Q: The target is a ferritin-like domain-containing protein from Eubacteriales, and the binder is a 71-residue minibinder. The target sequence, possibly one domain of the protein, is: MDREKLISKLNWFFNLELNQVDLYTSQSRHSRDPYVKIAFERIAYIEQQHVDNIADKIKELGGKPSKIGDVLAPILGGAAGTVISAAGLSNVLRANILIEKKAMKDYKALIHSLKRTYGDIELVRLLQNNLFDEDLHTAWFQRKLASIKNK
The starting design is: MKEEFKKEFRKRFRRIYGEEGFFPDVNKISDEEFDEALDNPEGLKKLGENSEFFKVMKEHYDFFLDLILKE

Predicted complex (target, then binder):
Amino acid sequence: MDREKLISKLNWFFNLELNQVDLYTSQSRHSRDPYVKIAFERIAYIEQQHVDNIADKIKELGGKPSKIGDVLAPILGGAAGTVISAAGLSNVLRANILIEKKAMKDYKALIHSLKRTYGDIELVRLLQNNLFDEDLHTAWFQRKLASIKNK
Amino acid sequence: MKEEFKKEFRKRFRRIYGEEGFFPDVNKISDEEFDEALDNPEGLKKLGENSEFFKVMKEHYDFFLDLILKE
């Protein structure tokens, strides 16, 4: 994969992760449940690490991280991503699961592509670490959603 | 609760890193060695060249374990 194309793909992840940080931080701020507030805050912190690491990799490749706007709305079926943070907890968790699963799918696709094109092993490890975190986030959101529905 | 989460964490770790055969080679690390690395610094150091990678994973394990225990 040529460098310009790789930078473009990483910049999409940079924006996705940055949007996730903002969304989960807002969801934490608006939650009335102290446990849920802490959970969203910690997940947002992990996503911020993803943002920073992707930004560093883009710069290492000679690019510049660039904001391209809200990339969450297409994932959520056209609903305004910025409004989701005020929704009820069940809807917030459903939206977050969709976002995390899209992230996982796209991380898997990039990892697979890089393996076929003699990709940077350090970059593949970074993407696998991010994929692993998204998998853990998905599991937590799903578990919490299930616990609400059983009440 | 802790033991169930540790087992789940180990399974997810092995699935994502082990299937691709990248780093670390989780198939050569026993369940006991993996779990000891999560539980204490001495277990982590025993992983040798893999210890720096597991340090990052242990940080994420600790975050989620603490989160689960607070519920």
Where do the two meet?

A: The binder lays its helix 1, the loop after it and its helix 4 against target helices. That surface mixes greasy and aromatic residues (Y35, A39, F132, L136, W140) with acids (D133, D135) and bases (R42, R125, R143, K144). The structures and the outcomes alike are computed, so experiments might disagree.

Q: The first step makes two mutations, R12E in helix 1 and E59Q in helix 4. What happens?

A: Computed binding goes down, and the starting design stays the current lead. R12 forms a salt bridge with the target's D135; E12 sits against the same residue with the same negative charge. That repulsion probably hurts. Residue 59 has no steady target contact before or after.

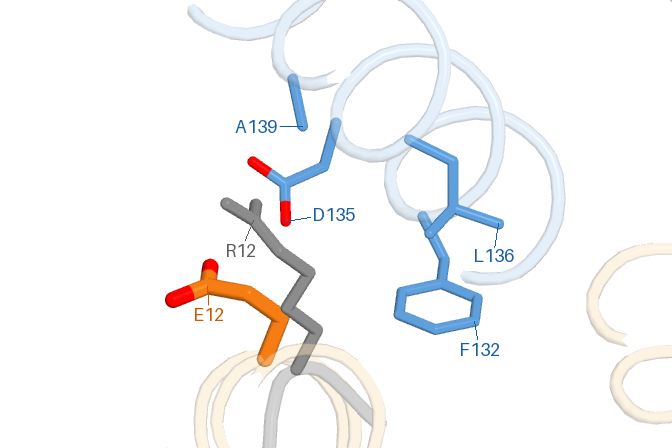
R12E, with the old side chain gray, the new one orange and target residues F132, D135, L136 and A139 blue. In every panel, a dashed line is a polar contact in that particular model; the text follows the consensus of the predictions, so the two can differ.

Q: Next come K70H and E71K, side by side at the binder's C-terminal end. How do they fare?

A: The pair is predicted to bind more weakly, so neither is kept. E71 touches Y35 and forms a salt bridge with the target's K144, while K70 rests on Y35. Both replacements only graze Y35. Losing the E71 bridge is a likely cost, since lysine cannot pair with lysine, but the step doesn't separate the two mutations.

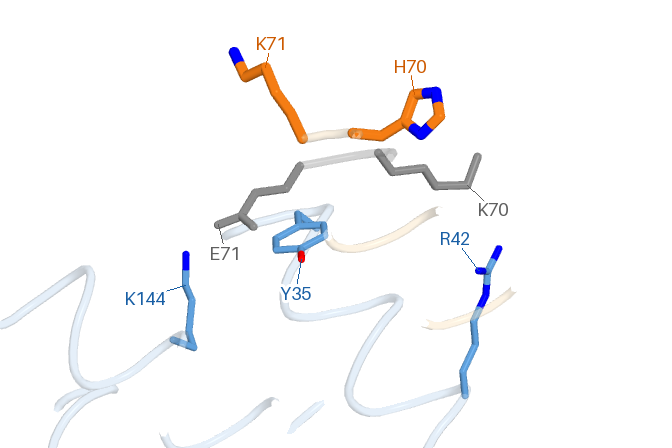
K70H and E71K near target residues Y35, R42 and K144.

Q: What if E71K is combined with F22W, in the loop after helix 1?

A: Computed binding goes down sharply, and the lead stands. F22 nestles against K115, I121 and V124 of the target, but the model does not settle on a placement for the double mutant, so its contacts can't be read. Tryptophan's extra bulk may fit poorly there, though E71K could share the blame.

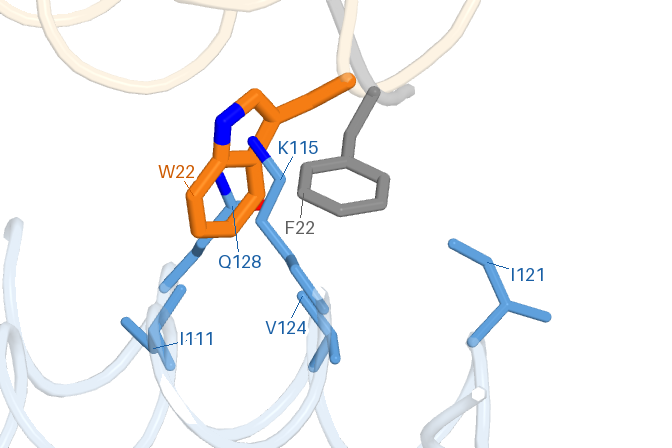
F22W laid onto the earlier design's pose, near target residues I111, K115, I121, V124 and Q128.

Q: And E20L in that loop, with E59K in helix 4?

A: This one is predicted to bind more weakly and is dropped. E20 has only slight contact with K115 and Q128. L20 gains more: it touches I111 and Q128, and its backbone hydrogen-bonds to K115. F9 loses its contact with L136, but the contacts don't really explain the drop. Residue 59 again touches nothing steadily.

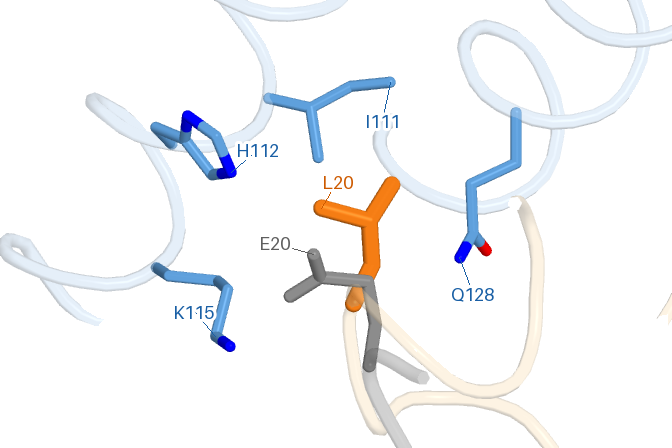
E20L near target residues I111, H112, K115 and Q128.

Q: Two helix 4 positions change next, F64I and L67Q. What is the result?

A: A large fall in computed binding; the lead is unchanged. F64 lies against L136 and H137, and L67 against Y35, A39 and W140. With both changed, the predicted placement is too uncertain to read. Putting polar glutamine among greasy and aromatic neighbors is a plausible problem, but the effects of the two are not separated.

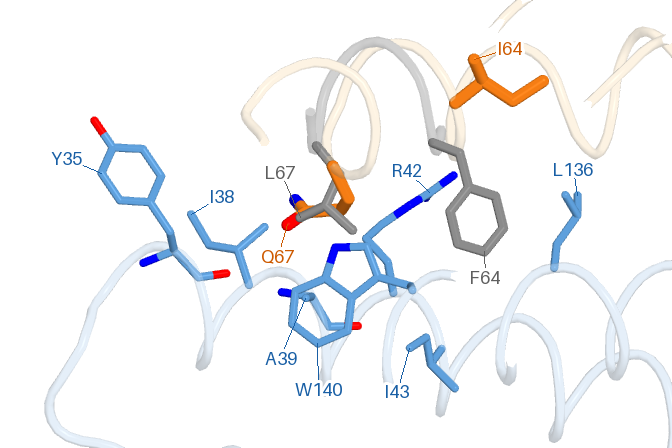
F64I and L67Q near target residues Y35, I38, A39, R42, I43, L136 and W140.

Q: How about Y17K in helix 1 together with E71F at the C-terminal end?

A: The variant is predicted to bind much more weakly, and the lead holds. Y17 covers Q128 and F132 and hydrogen-bonds to N129; K17 has only passing contact with Q128 and N129. F71 reaches nothing steadily, so the bridge to K144 goes too. Lysine lacks the aromatic ring that suits F132, which may matter, but either mutation could be responsible.

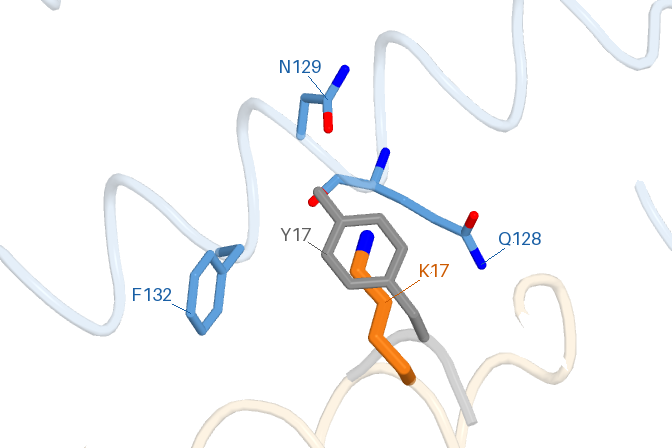
Y17K near target residues Q128, N129 and F132.

Q: Then H60N and L67W, both in helix 4?

A: Computed binding drops a long way, and neither is carried forward. N60 keeps the hydrogen bond that H60 makes to D133. W67 keeps W140 but loses Y35 and A39, including the backbone hydrogen bond to Y35. The larger side chain may not fit where leucine does, which makes L67W the likelier culprit, not a proven one.

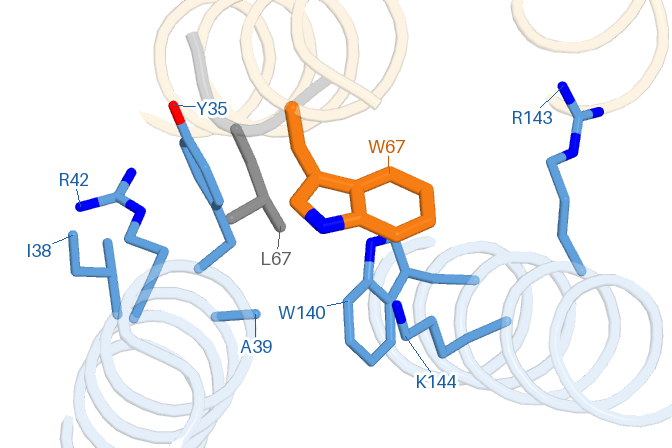
L67W near target residues Y35, I38, A39, R42, W140, R143 and K144.

Q: What does E71S do by itself?

A: It is predicted to bind more weakly, and E71 stays. S71 has no steady target contact, so both the touch on Y35 and the salt bridge with K144 disappear. E20 picks up contacts with I111 and Q128, evidently without making up the loss. With only one mutation, the drop belongs to it; the missing negative charge is the probable reason.

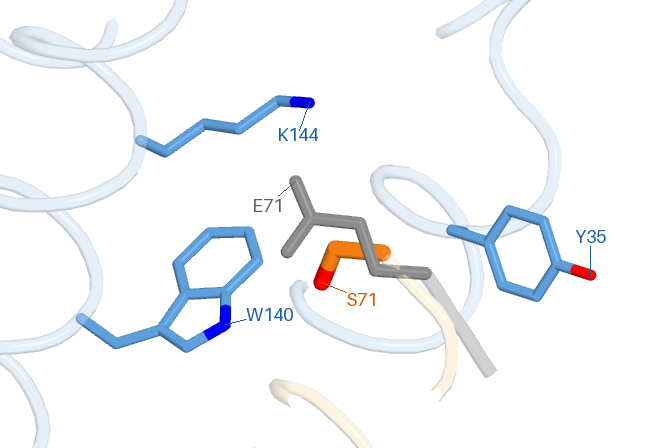
E71S near target residues Y35, W140 and K144.

Q: Back in helix 1, what of R12Y plus I16V?

A: Computed binding falls heavily, so the lead remains. R12 pairs with D135, and I16 sits against L131, F132 and D135. The model gives no dependable placement for the variant. Tyrosine carries no positive charge to offer D135, a possible cause, but the contribution of I16V is unknown.

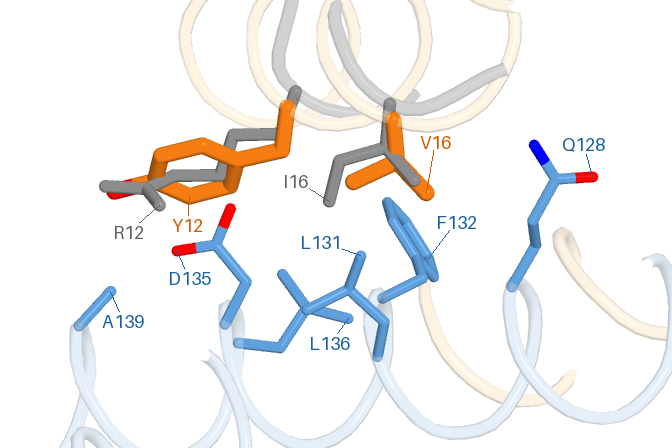
R12Y and I16V near target residues Q128, L131, F132, D135, L136 and A139.

Q: The next pair is E20Q in the loop and L67M in helix 4. Does it help?

A: No, the pair is predicted to bind more weakly and is set aside. Q20 gains contact with I111 and Q128. M67 keeps the backbone hydrogen bond to Y35 and the contacts with A39 and W140, adds R42, and loses its packing against Y35. The changes are modest, and they don't show which mutation costs binding.

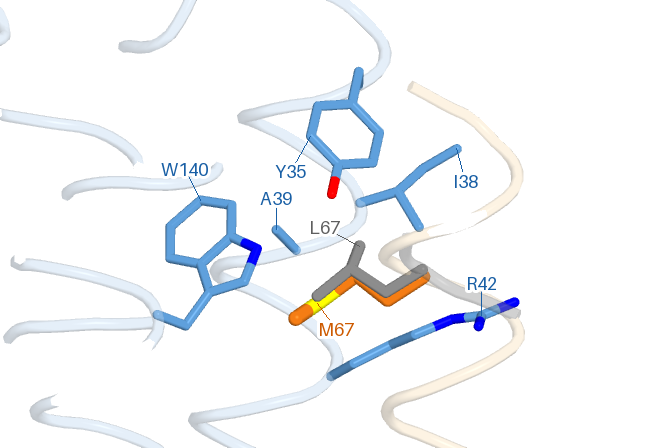
L67M near target residues Y35, I38, A39, R42 and W140.

Q: What about R15D in helix 1 with F22I in the loop?

A: Computed binding is about level, so the lead is not replaced. D15 loses R15's salt bridge with D135 and has no steady contact. I22 keeps K115 but gives up I121 and V124. Despite these losses the prediction hardly moves; perhaps neither contact matters much, or the two effects offset each other.

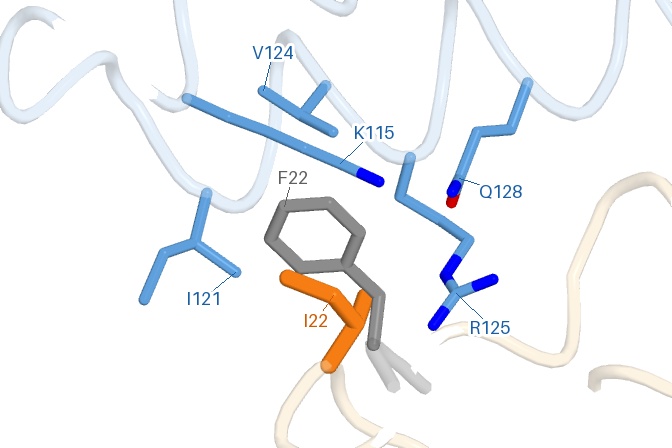
F22I near target residues K115, I121, V124, R125 and Q128.

Q: And I16N in helix 1 with F53Y in helix 4?

A: This is predicted to bind more weakly, and the lead stays. N16 hydrogen-bonds to D135 but gives up I16's contacts with L131 and F132. Swapping a greasy side chain for a polar one there is a reasonable suspect. Residue 53 brushes N129 either way, while H60 trades its hydrogen bond with D133 for one with H137.

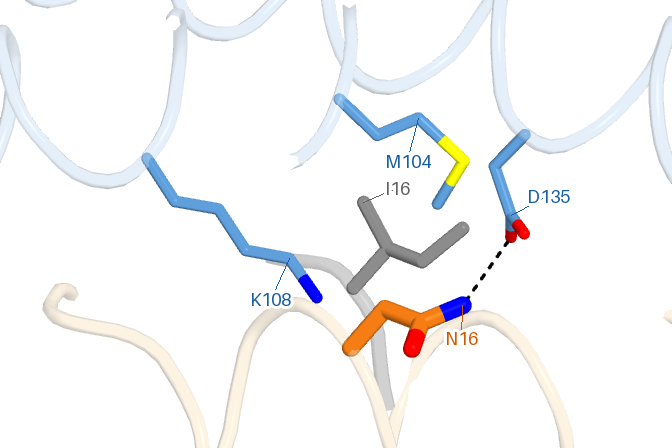
I16N, with the old binder laid onto the new pose, near target residues M104, K108 and D135.

Q: Now F22T in the loop and V56R in helix 4. Which way does it go?

A: Computed binding goes up, and both mutations enter the current lead. T22 gives up K115 and I121, keeps V124 and hydrogen-bonds to Q128. V56 has no steady target contact, whereas R56 forms a salt bridge with D133. That new pairing of opposite charges may be the main gain, though the two are not tested apart. The D66 salt bridge with R42 drops out of this model.

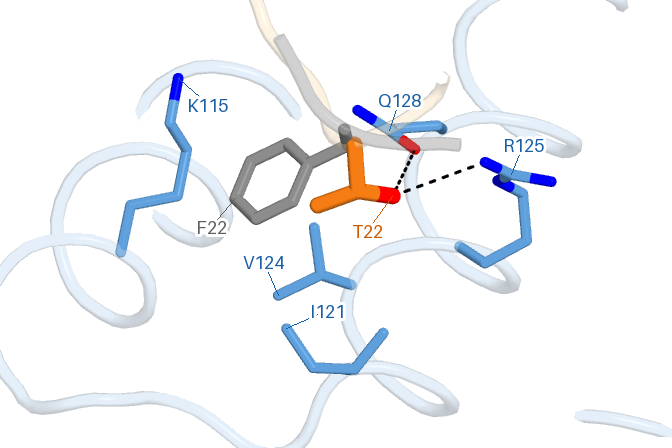
F22T near target residues K115, I121, V124, R125 and Q128.

Q: On that new lead, what does I16L do?

A: It is predicted to bind much more weakly, and I16 is retained. L16 touches the same L131, F132 and D135 as isoleucine does. The only listed loss is K70's contact with Y35, which hardly accounts for so large a drop. Leucine's different shape may fit less well, but the contacts don't show it.

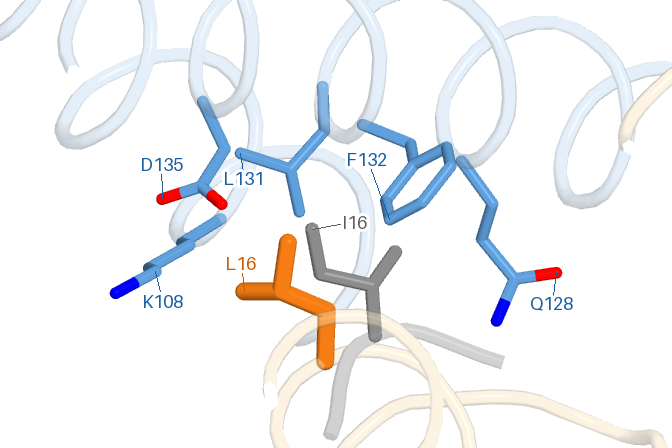
I16L near target residues K108, Q128, L131, F132 and D135.

Q: M57A shortens a side chain in helix 4. Better or worse?

A: Better: computed binding rises, and A57 joins the lead. Both M57 and the much smaller A57 rest on F132. T22 gains a hydrogen bond to K115 and Y61 a contact with L136, while F9 loses L136. Less bulk may let the helix sit more comfortably, but that is a guess.

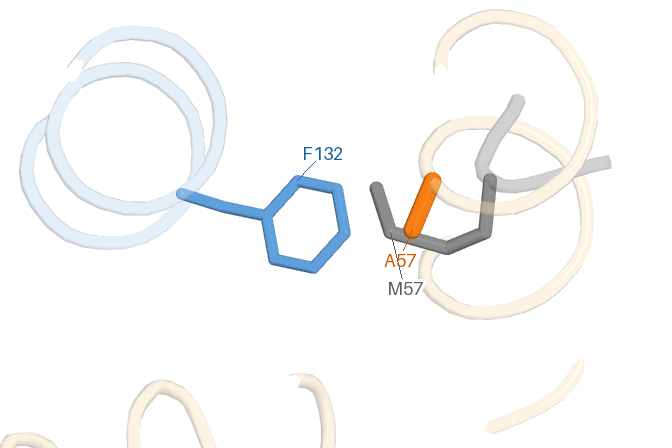
M57A near target residue F132.

Q: Two more in helix 4, F53I and I68Q?

A: The pair is predicted to bind more tightly, and both are carried forward. In this lead F53 touches R125 and N129; I53 keeps only R125. I68 lies against W140 and R143, and Q68 keeps R143. Polar glutamine may suit charged R143 better than isoleucine does, but the credit can't be divided. L67 also gains contact with R42.

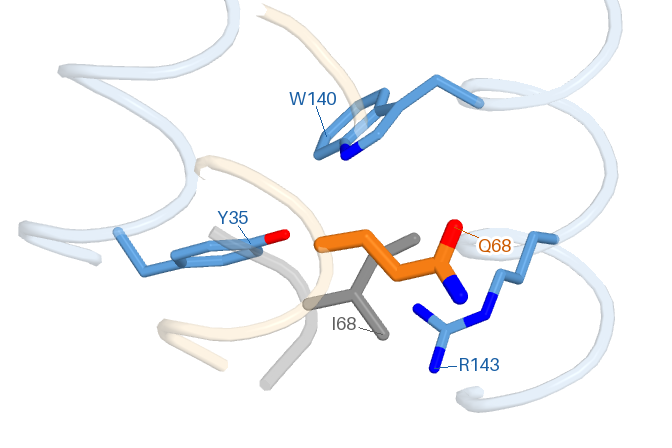
I68Q near target residues Y35, W140 and R143.

Q: Finally, R15N in helix 1?

A: Computed binding stays about the same, so R15 remains. N15 loses the salt bridge with D135 and touches nothing steadily. R12 loses contacts too, while H60 gains L136 and H137. R12 also faces D135, which may make R15's charge less necessary.

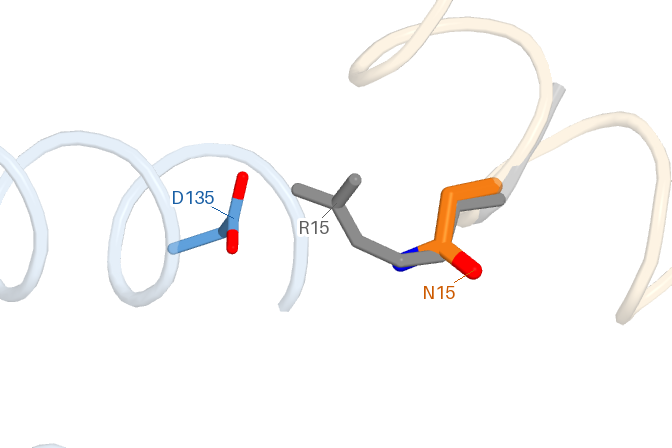
R15N near target residue D135.

Q: Which design comes out best?

A: The starting design with F22T, F53I, V56R, M57A and I68Q. It is predicted to bind far more tightly than the start, through a confidently modelled interface. The final sequence is: MKEEFKKEFRKRFRRIYGEEGTFPDVNKISDEEFDEALDNPEGLKKLGENSEIFKRAKEHYDFFLDLQLKE

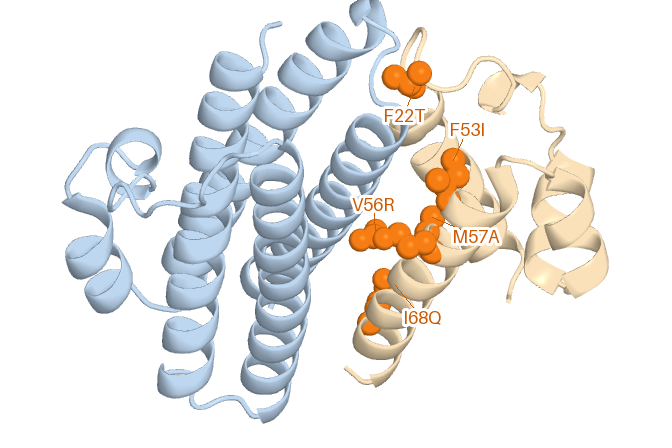
The whole final complex, target pale blue and binder pale orange, with the side chains that differ from the start as orange spheres.

Q: What does this target want from a binder?

A: The predictions favor charges that answer its own. E71, near R143 and K144, is the clearest case: serine alone weakens computed binding, and lysine and phenylalanine appear only in weaker pairs. R12 should probably stay positive beside D135, and R56 opposite D133 arrives with a gain. R15 looks dispensable, since losing its bridge changes little.

Between the charges, the predictions favor a close greasy fit. I16 tolerates no tested change, not even leucine. L67, among Y35, A39 and W140, does worse as glutamine, tryptophan or methionine, though always with a partner mutation. Y17 against F132 and N129 also looks worth keeping, on the evidence of one paired step.

Bigger is not better. Alanine at 57 improves on methionine, and position 22 accepts threonine, while tryptophan there comes with a collapse. Isoleucine at 53 and glutamine at 68 are favored as a pair. What to avoid, then, is like charge facing D135 or K144, polar side chains in the greasy patches, and added bulk where the fit is already close.